Biochemist: The surface this minibinder covers is a patch of loops, helix and strand on the bacterial DNA polymerase 3 chi subunit.

The target is: MSQVTFYLMNEQDDAQASAVEWLACQLAAESWGAGHLYLFCDDEAQALRLDELLWQLPPERFVPHQLQGESGQAPVEIGHQPPKRRYARLINLARETPLFAGHFAQVVDFVPTDETQKQQARERYKHYRQAGHALEMRDQPVLAAPDPAQP

The 63-residue starting binder is: QNNNYSKYSQKRLDKAFDQQVAVIKASSPEKQAKIIEEFLDTVEKNFGDPEETEERLKEVLKQ

Modelled complex:
Amino acid sequence: MSQVTFYLMNEQDDAQASAVEWLACQLAAESWGAGHLYLFCDDEAQALRLDELLWQLPPERFVPHQLQGESGQAPVEIGHQPPKRRYARLINLARETPLFAGHFAQVVDFVPTDETQKQQARERYKHYRQAGHALEMRDQPVLAAPDPAQP
Amino acid sequence: QNNNYSKYSQKRLDKAFDQQVAVIKASSPEKQAKIIEEFLDTVEKNFGDPEETEERLKEVLKQ
Repeated sequence: MSQVTFYLMNEQDDAQASAVEWLACQLAAESWGAGHLYLFCDDEAQALRLDELLWQLPPERFVPHQLQGESGQAPVEIGHQPPKRRYARLINLARETPLFAGHFAQVVDFVPTDETQKQQARERYKHYRQAGHALEMRDQPVLAAPDPAQP
Repeated sequence: QNNNYSKYSQKRLDKAFDQQVAVIKASSPEKQAKIIEEFLDTVEKNFGDPEETEERLKEVLKQ
């Protein structure tokens, strides 16, 4: 049994997918000290985008992270395949329900503003509930302030 | 129960170091000490030995 939190995204033109990725990286940066995290992506291209984004966010903090398959045991791992290690928290960026969600104590998911993606999130919500997970909804938090090191 | 994270990739540590140096140099003196402290704490927790990193940092920041 897992605790699953869905974040309800605000409407943002053209930045919608970027807004989810941005928030996922913020949440990872805020919580990696409490345990290992797995960022589960749809594909390799998305995993590479998150890898790069975590070097840029948060701008004044180093977030130790690695791609799945690299040597090492960074507290934040990013991949598009089922996880091979134990983690405390899953952050789901994939469109389909991660069948391995029950292996995590905490799961984070998102409800994007796009109608098609919103319907996919409803299907994930249904699957998590049917699996007996505890579900919670939260409004999207304020996205991180601009980098104060940039003039 | 402690998981020992002493094997984070040296290549990624080197990249983190270069980025942190840039952040420190761009920060006010009041912020620099806190940024350095947090970076070294993160290195200790994830690589197990911040001493080499601290020495590298002192050397680079002299310039």

Structural biologist: Every structure and binding effect here is a model's prediction, with no experiment behind it. Each round makes replacements in the baseline, the best binder so far.

Biochemist: What does Y8A+R12I do?

Structural biologist: It underperforms in silico. Binder Y8 lies against target F62, P64, H65 and A74, while binder R12 forms salt bridges with target D51 and E70. With both replaced, the binder cannot be placed reliably.

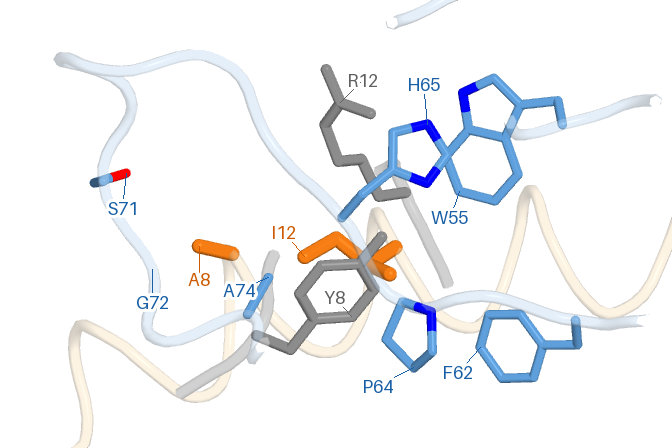
Y8A+R12I near target W55, P64, H65 and A74, with old side chains gray, new ones orange and target residues blue. Only one of the repeated predictions is pictured each time, with dashes for its possible hydrogen bonds; only those that persist from model to model count as bonds in the text.

Biochemist: And A16I+T42R?

Structural biologist: Computed binding drops sharply, leaving the arrangement uncertain. Binder A16 sits against target W55 and F62, and binder T42 against target W32, F62 and P64. Larger side chains may crowd these rings.

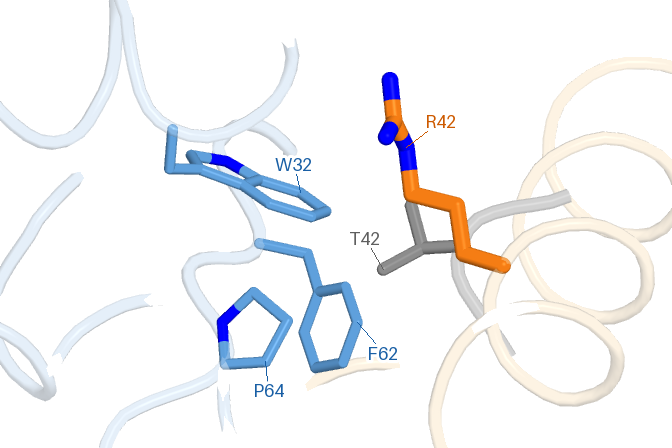
T42R beside target W32, F62 and P64.

Biochemist: What about K11R+Q20R, in the first helix?

Structural biologist: It far outperforms the start in silico and becomes the baseline. Binder K11 has no stable partner, but R11 pairs with target E70. Binder R20 keeps glutamine's contact with target F62 and adds hydrogen bonds to the backbone of W55 and P59, plausibly through arginine's reach and multiple donors. Binder E38 also engages target R61 and F62. Either replacement could drive the gain.

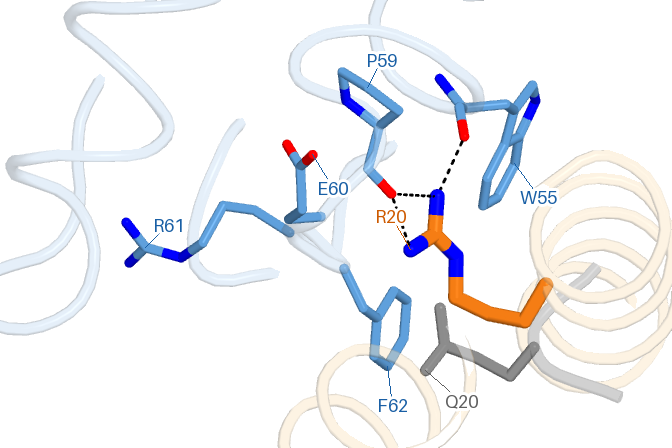
Q20R beside target W55, P59 and F62.

Biochemist: E38W+F39I, in the second helix?

Structural biologist: Computed binding falls steeply, with no dependable placement. Tryptophan cannot reproduce binder E38's salt bridge to target R61, and isoleucine removes a ring that meets target F62.

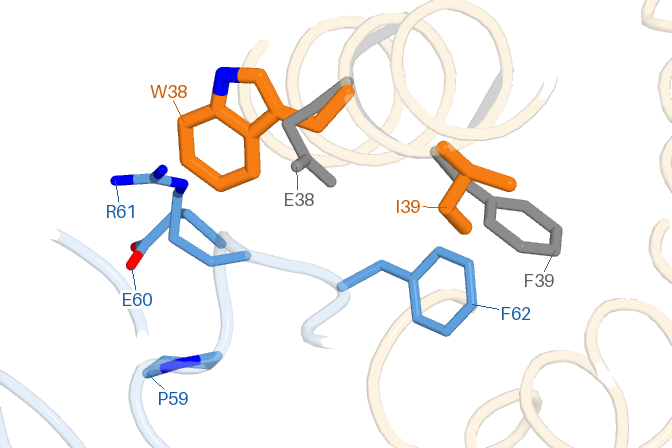
E38W+F39I overlaid on the earlier pose, near target R61 and F62.

Biochemist: How does R12S+K31T fare?

Structural biologist: It underperforms badly in silico, and its position is unresolved. Neutral side chains cannot keep the salt bridges from binder R12 to target D51 and E70, or from binder K31 to target E60.

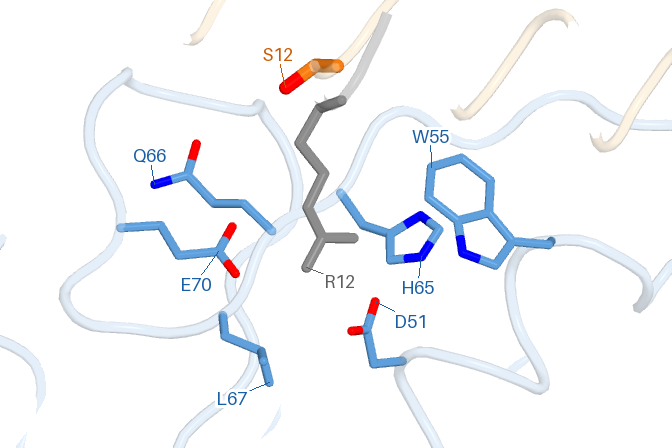
R12S overlaid on the earlier pose, near target D51, W55 and E70.

Biochemist: And S6Q+Y8M+I35N?

Structural biologist: Computed binding goes far down. Binder loop residue Q6 gains a backbone hydrogen bond with target Q73. Binder M8 keeps tyrosine's packing but loses its hydrogen bond to target H65, and binder N35 loses isoleucine's contact with target E60. The salt bridge from binder E38 to target R61 also disappears, so the cost may be shared.

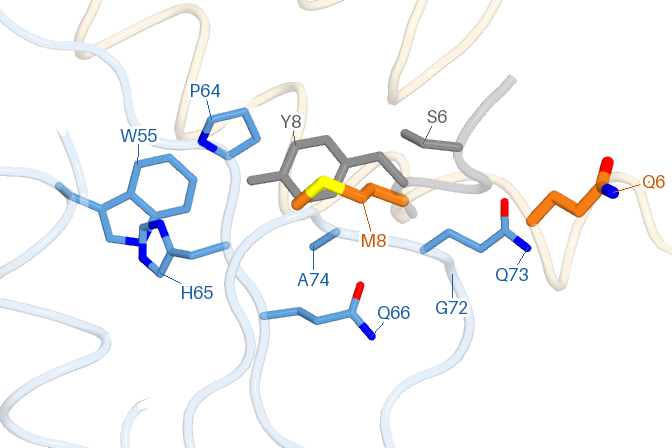
S6Q+Y8M near target P64, H65, Q73 and A74.

Biochemist: What happens with E38N+N46E?

Structural biologist: Computed binding goes up, and both carry forward. Binder N38 gives up the salt bridge but still touches target R61 and bonds to the F62 backbone, so that charge looks dispensable. Binder position 46 meets target W32 before and after. These contacts don't explain the gain.

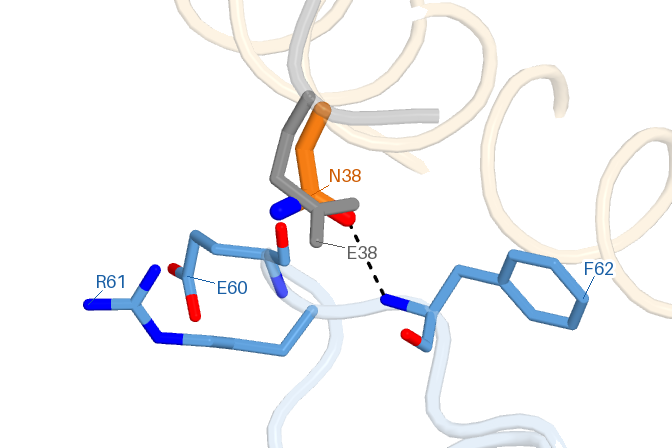
E38N beside target E60, R61 and F62.

Biochemist: Y8F+R12L+F39N?

Structural biologist: This underperforms heavily in silico, without a trustworthy pose. The binder loses Y8's hydroxyl, R12's charge and the F39 ring that rests on target F62. Their effects cannot be separated.

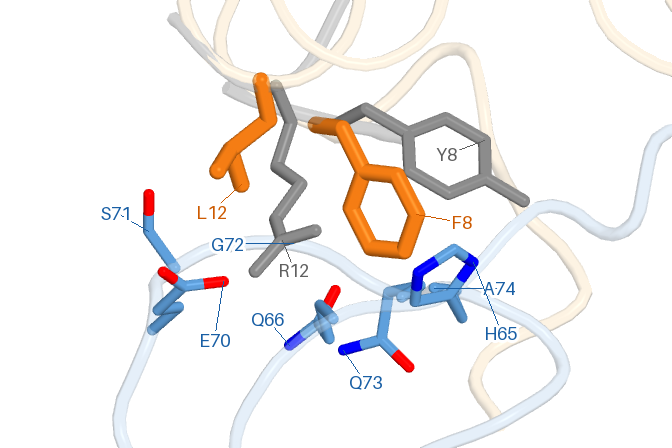
Y8F+R12L overlaid on the earlier pose, near target H65, E70 and A74.

Biochemist: How about Q19I+E46Y?

Structural biologist: Computed binding goes down. Binder I19 lies on target W55, as glutamine does. Binder Y46 trades glutamate's contact with target W32 for P75 and the Q73 backbone, possibly a poor exchange.

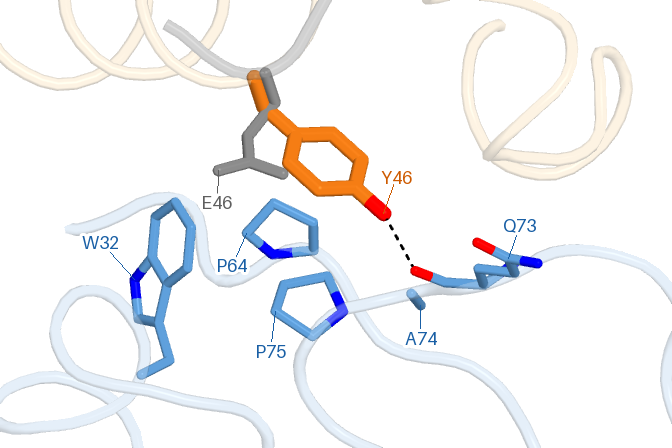
E46Y near target W32, Q73 and P75.

Biochemist: And T42R alone?

Structural biologist: It far underperforms the baseline in silico, with no reliable placement. Threonine fits among target W32, F62 and P64, a nonpolar cluster that probably cannot accommodate a long, charged side chain.

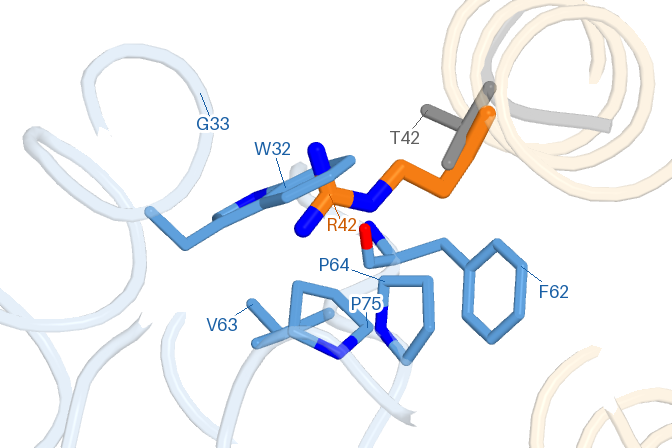
T42R overlaid on the earlier pose, near target W32, F62 and P64.

Biochemist: What does R20K+S27G+F39Q give?

Structural biologist: A large fall in computed binding, and an uncertain complex. Lysine may not span the target W55 and P59 backbones as binder R20 does. The binder also loses S27, which hydrogen-bonds to target D147, and again the ring facing target F62.

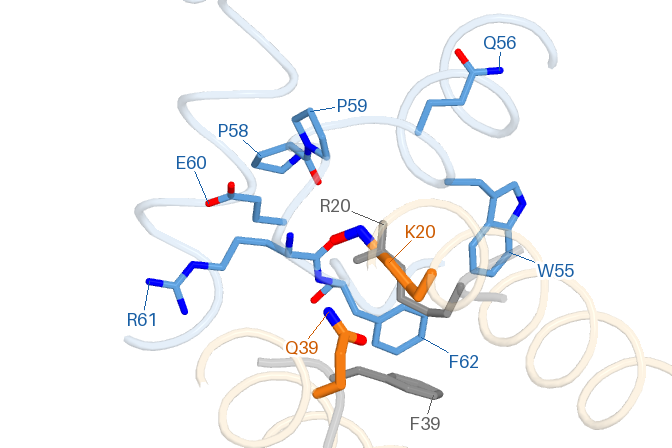
R20K+F39Q near target W55, P59 and F62.

Biochemist: K7P+R12I+K31E?

Structural biologist: Computed binding is about level, so the baseline stays. The binder sits differently, and none of the new residues holds a lasting contact. Links to target Q73, D51, E70 and E60 vanish from these positions, so a similar outcome can conceal a different interface.

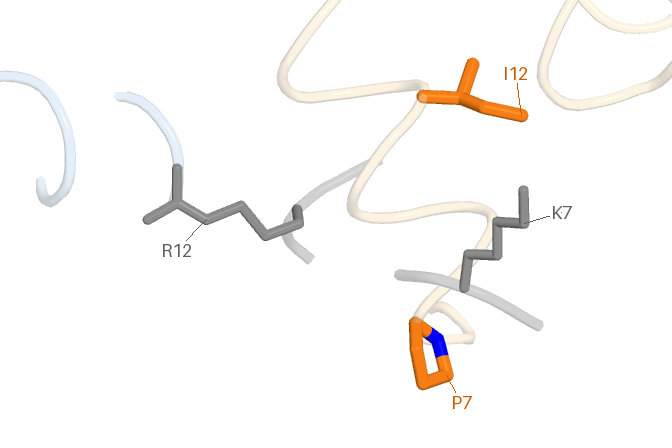
K7P+R12I with the old binder overlaid on the new pose and no target residue near enough to draw.

Biochemist: What about T42V?

Structural biologist: It outperforms the baseline in silico and is kept. Valine touches the same target residues, W32, F62 and P64. It swaps threonine's hydroxyl for a methyl at nearly equal size, which probably suits these nonpolar neighbors.

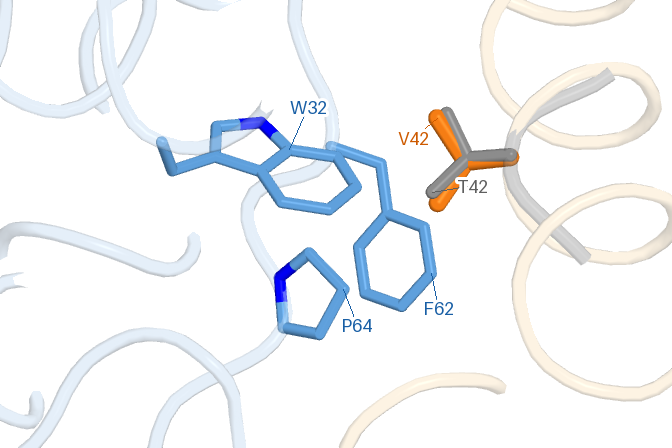
T42V beside target W32, F62 and P64.

Biochemist: And Y8A+R12I+A16G?

Structural biologist: Computed binding rises, making this the baseline. Binder I12 gives up arginine's salt bridges and takes over Y8's packing on target P64 and A74. Binder A8 meets target S71, whose backbone now bonds to binder R11. Binder G16 only grazes target W55 and F62, where alanine packs.

Y8A+R12I underperforms in the first round, so context matters. Glycine may let the helix settle differently, but the replacements kept since then could also be responsible.

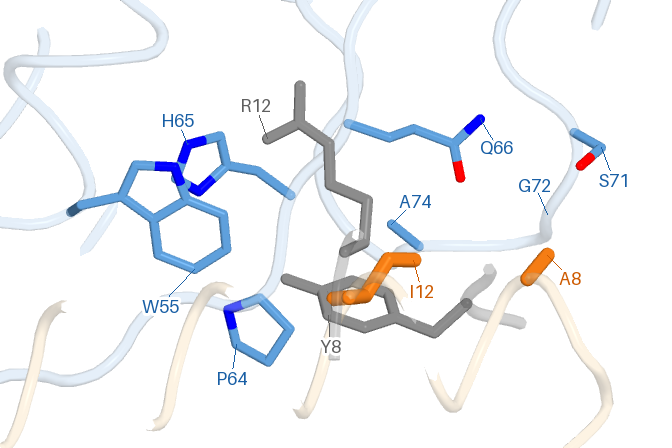
Y8A+R12I near target P64, S71 and A74.

Biochemist: How does V23I+A26K do?

Structural biologist: It roughly ties in silico and isn't kept. Binder I23 touches target Q56 and P59 just as valine does, and binder position 26 only brushes the target's tail either way.

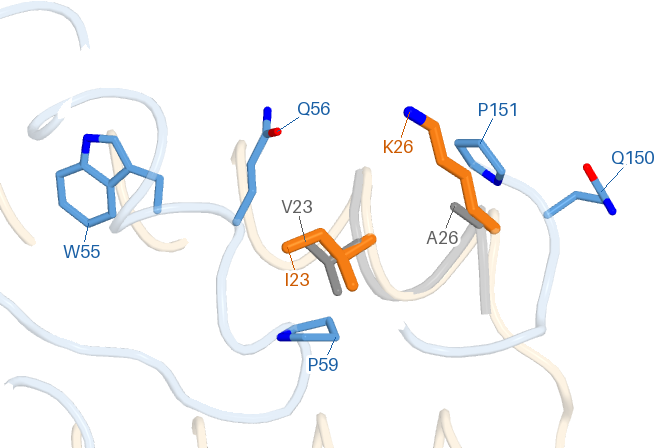
V23I+A26K near target Q56, P59 and Q150.

Biochemist: And V23I+A26K+S27A?

Structural biologist: Computed binding is essentially unchanged, and the baseline stands. Binder I23 keeps target P59 but loses Q56, while binder K26 and A27 have no consistent partners.

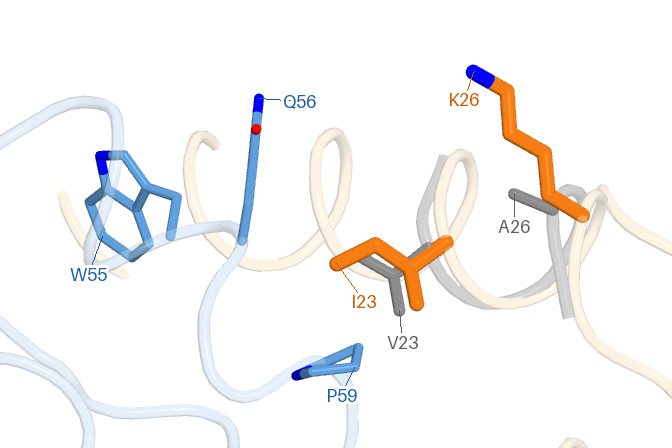
V23I+A26K near target W55, Q56 and P59.

Biochemist: Which design comes out best?

Structural biologist: The one from round fourteen, carrying Y8A+K11R+R12I+A16G+Q20R+E38N+T42V+N46E. It far outperforms the start in silico, with a confidently predicted interface.

Its sequence is: QNNNYSKASQRILDKGFDQRVAVIKASSPEKQAKIIENFLDVVEKEFGDPEETEERLKEVLKQ

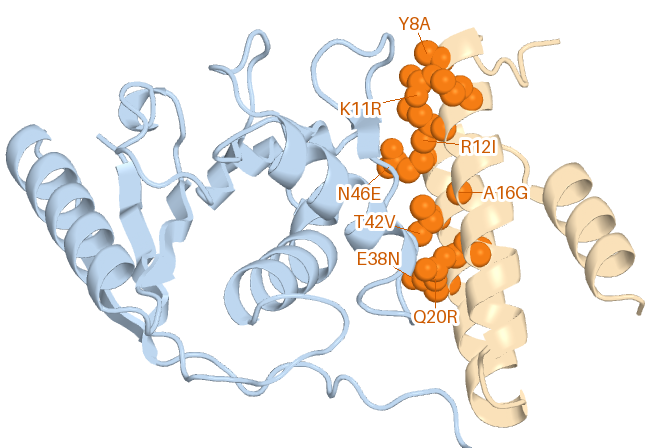
The final complex, with the target pale blue, the binder pale orange and side chains that differ from the start as orange spheres.

Biochemist: So what does this target want from a binder?

Structural biologist: The predictions favor nonpolar cover for target W32, F62 and P64. The clearest evidence is at binder position 42, where compact valine outperforms threonine. Binder F39 and F47 add aromatic packing, and binder I12 covers target P64 and A74, though it belongs to an improvement only alongside A8 and G16.

Around that core, they favor arginines at binder positions 11 and 20, the former reaching target E70 and S71, the latter the target backbone at W55 and P59. Binder K15 pairs with target E52, and binder N38 hydrogen-bonds to the target F62 backbone.

They argue against arginine at binder position 42. Removing binder F39 also looks risky, although each such loss comes with other replacements. The changes tried at binder positions 23 and 26 offer no computed gain.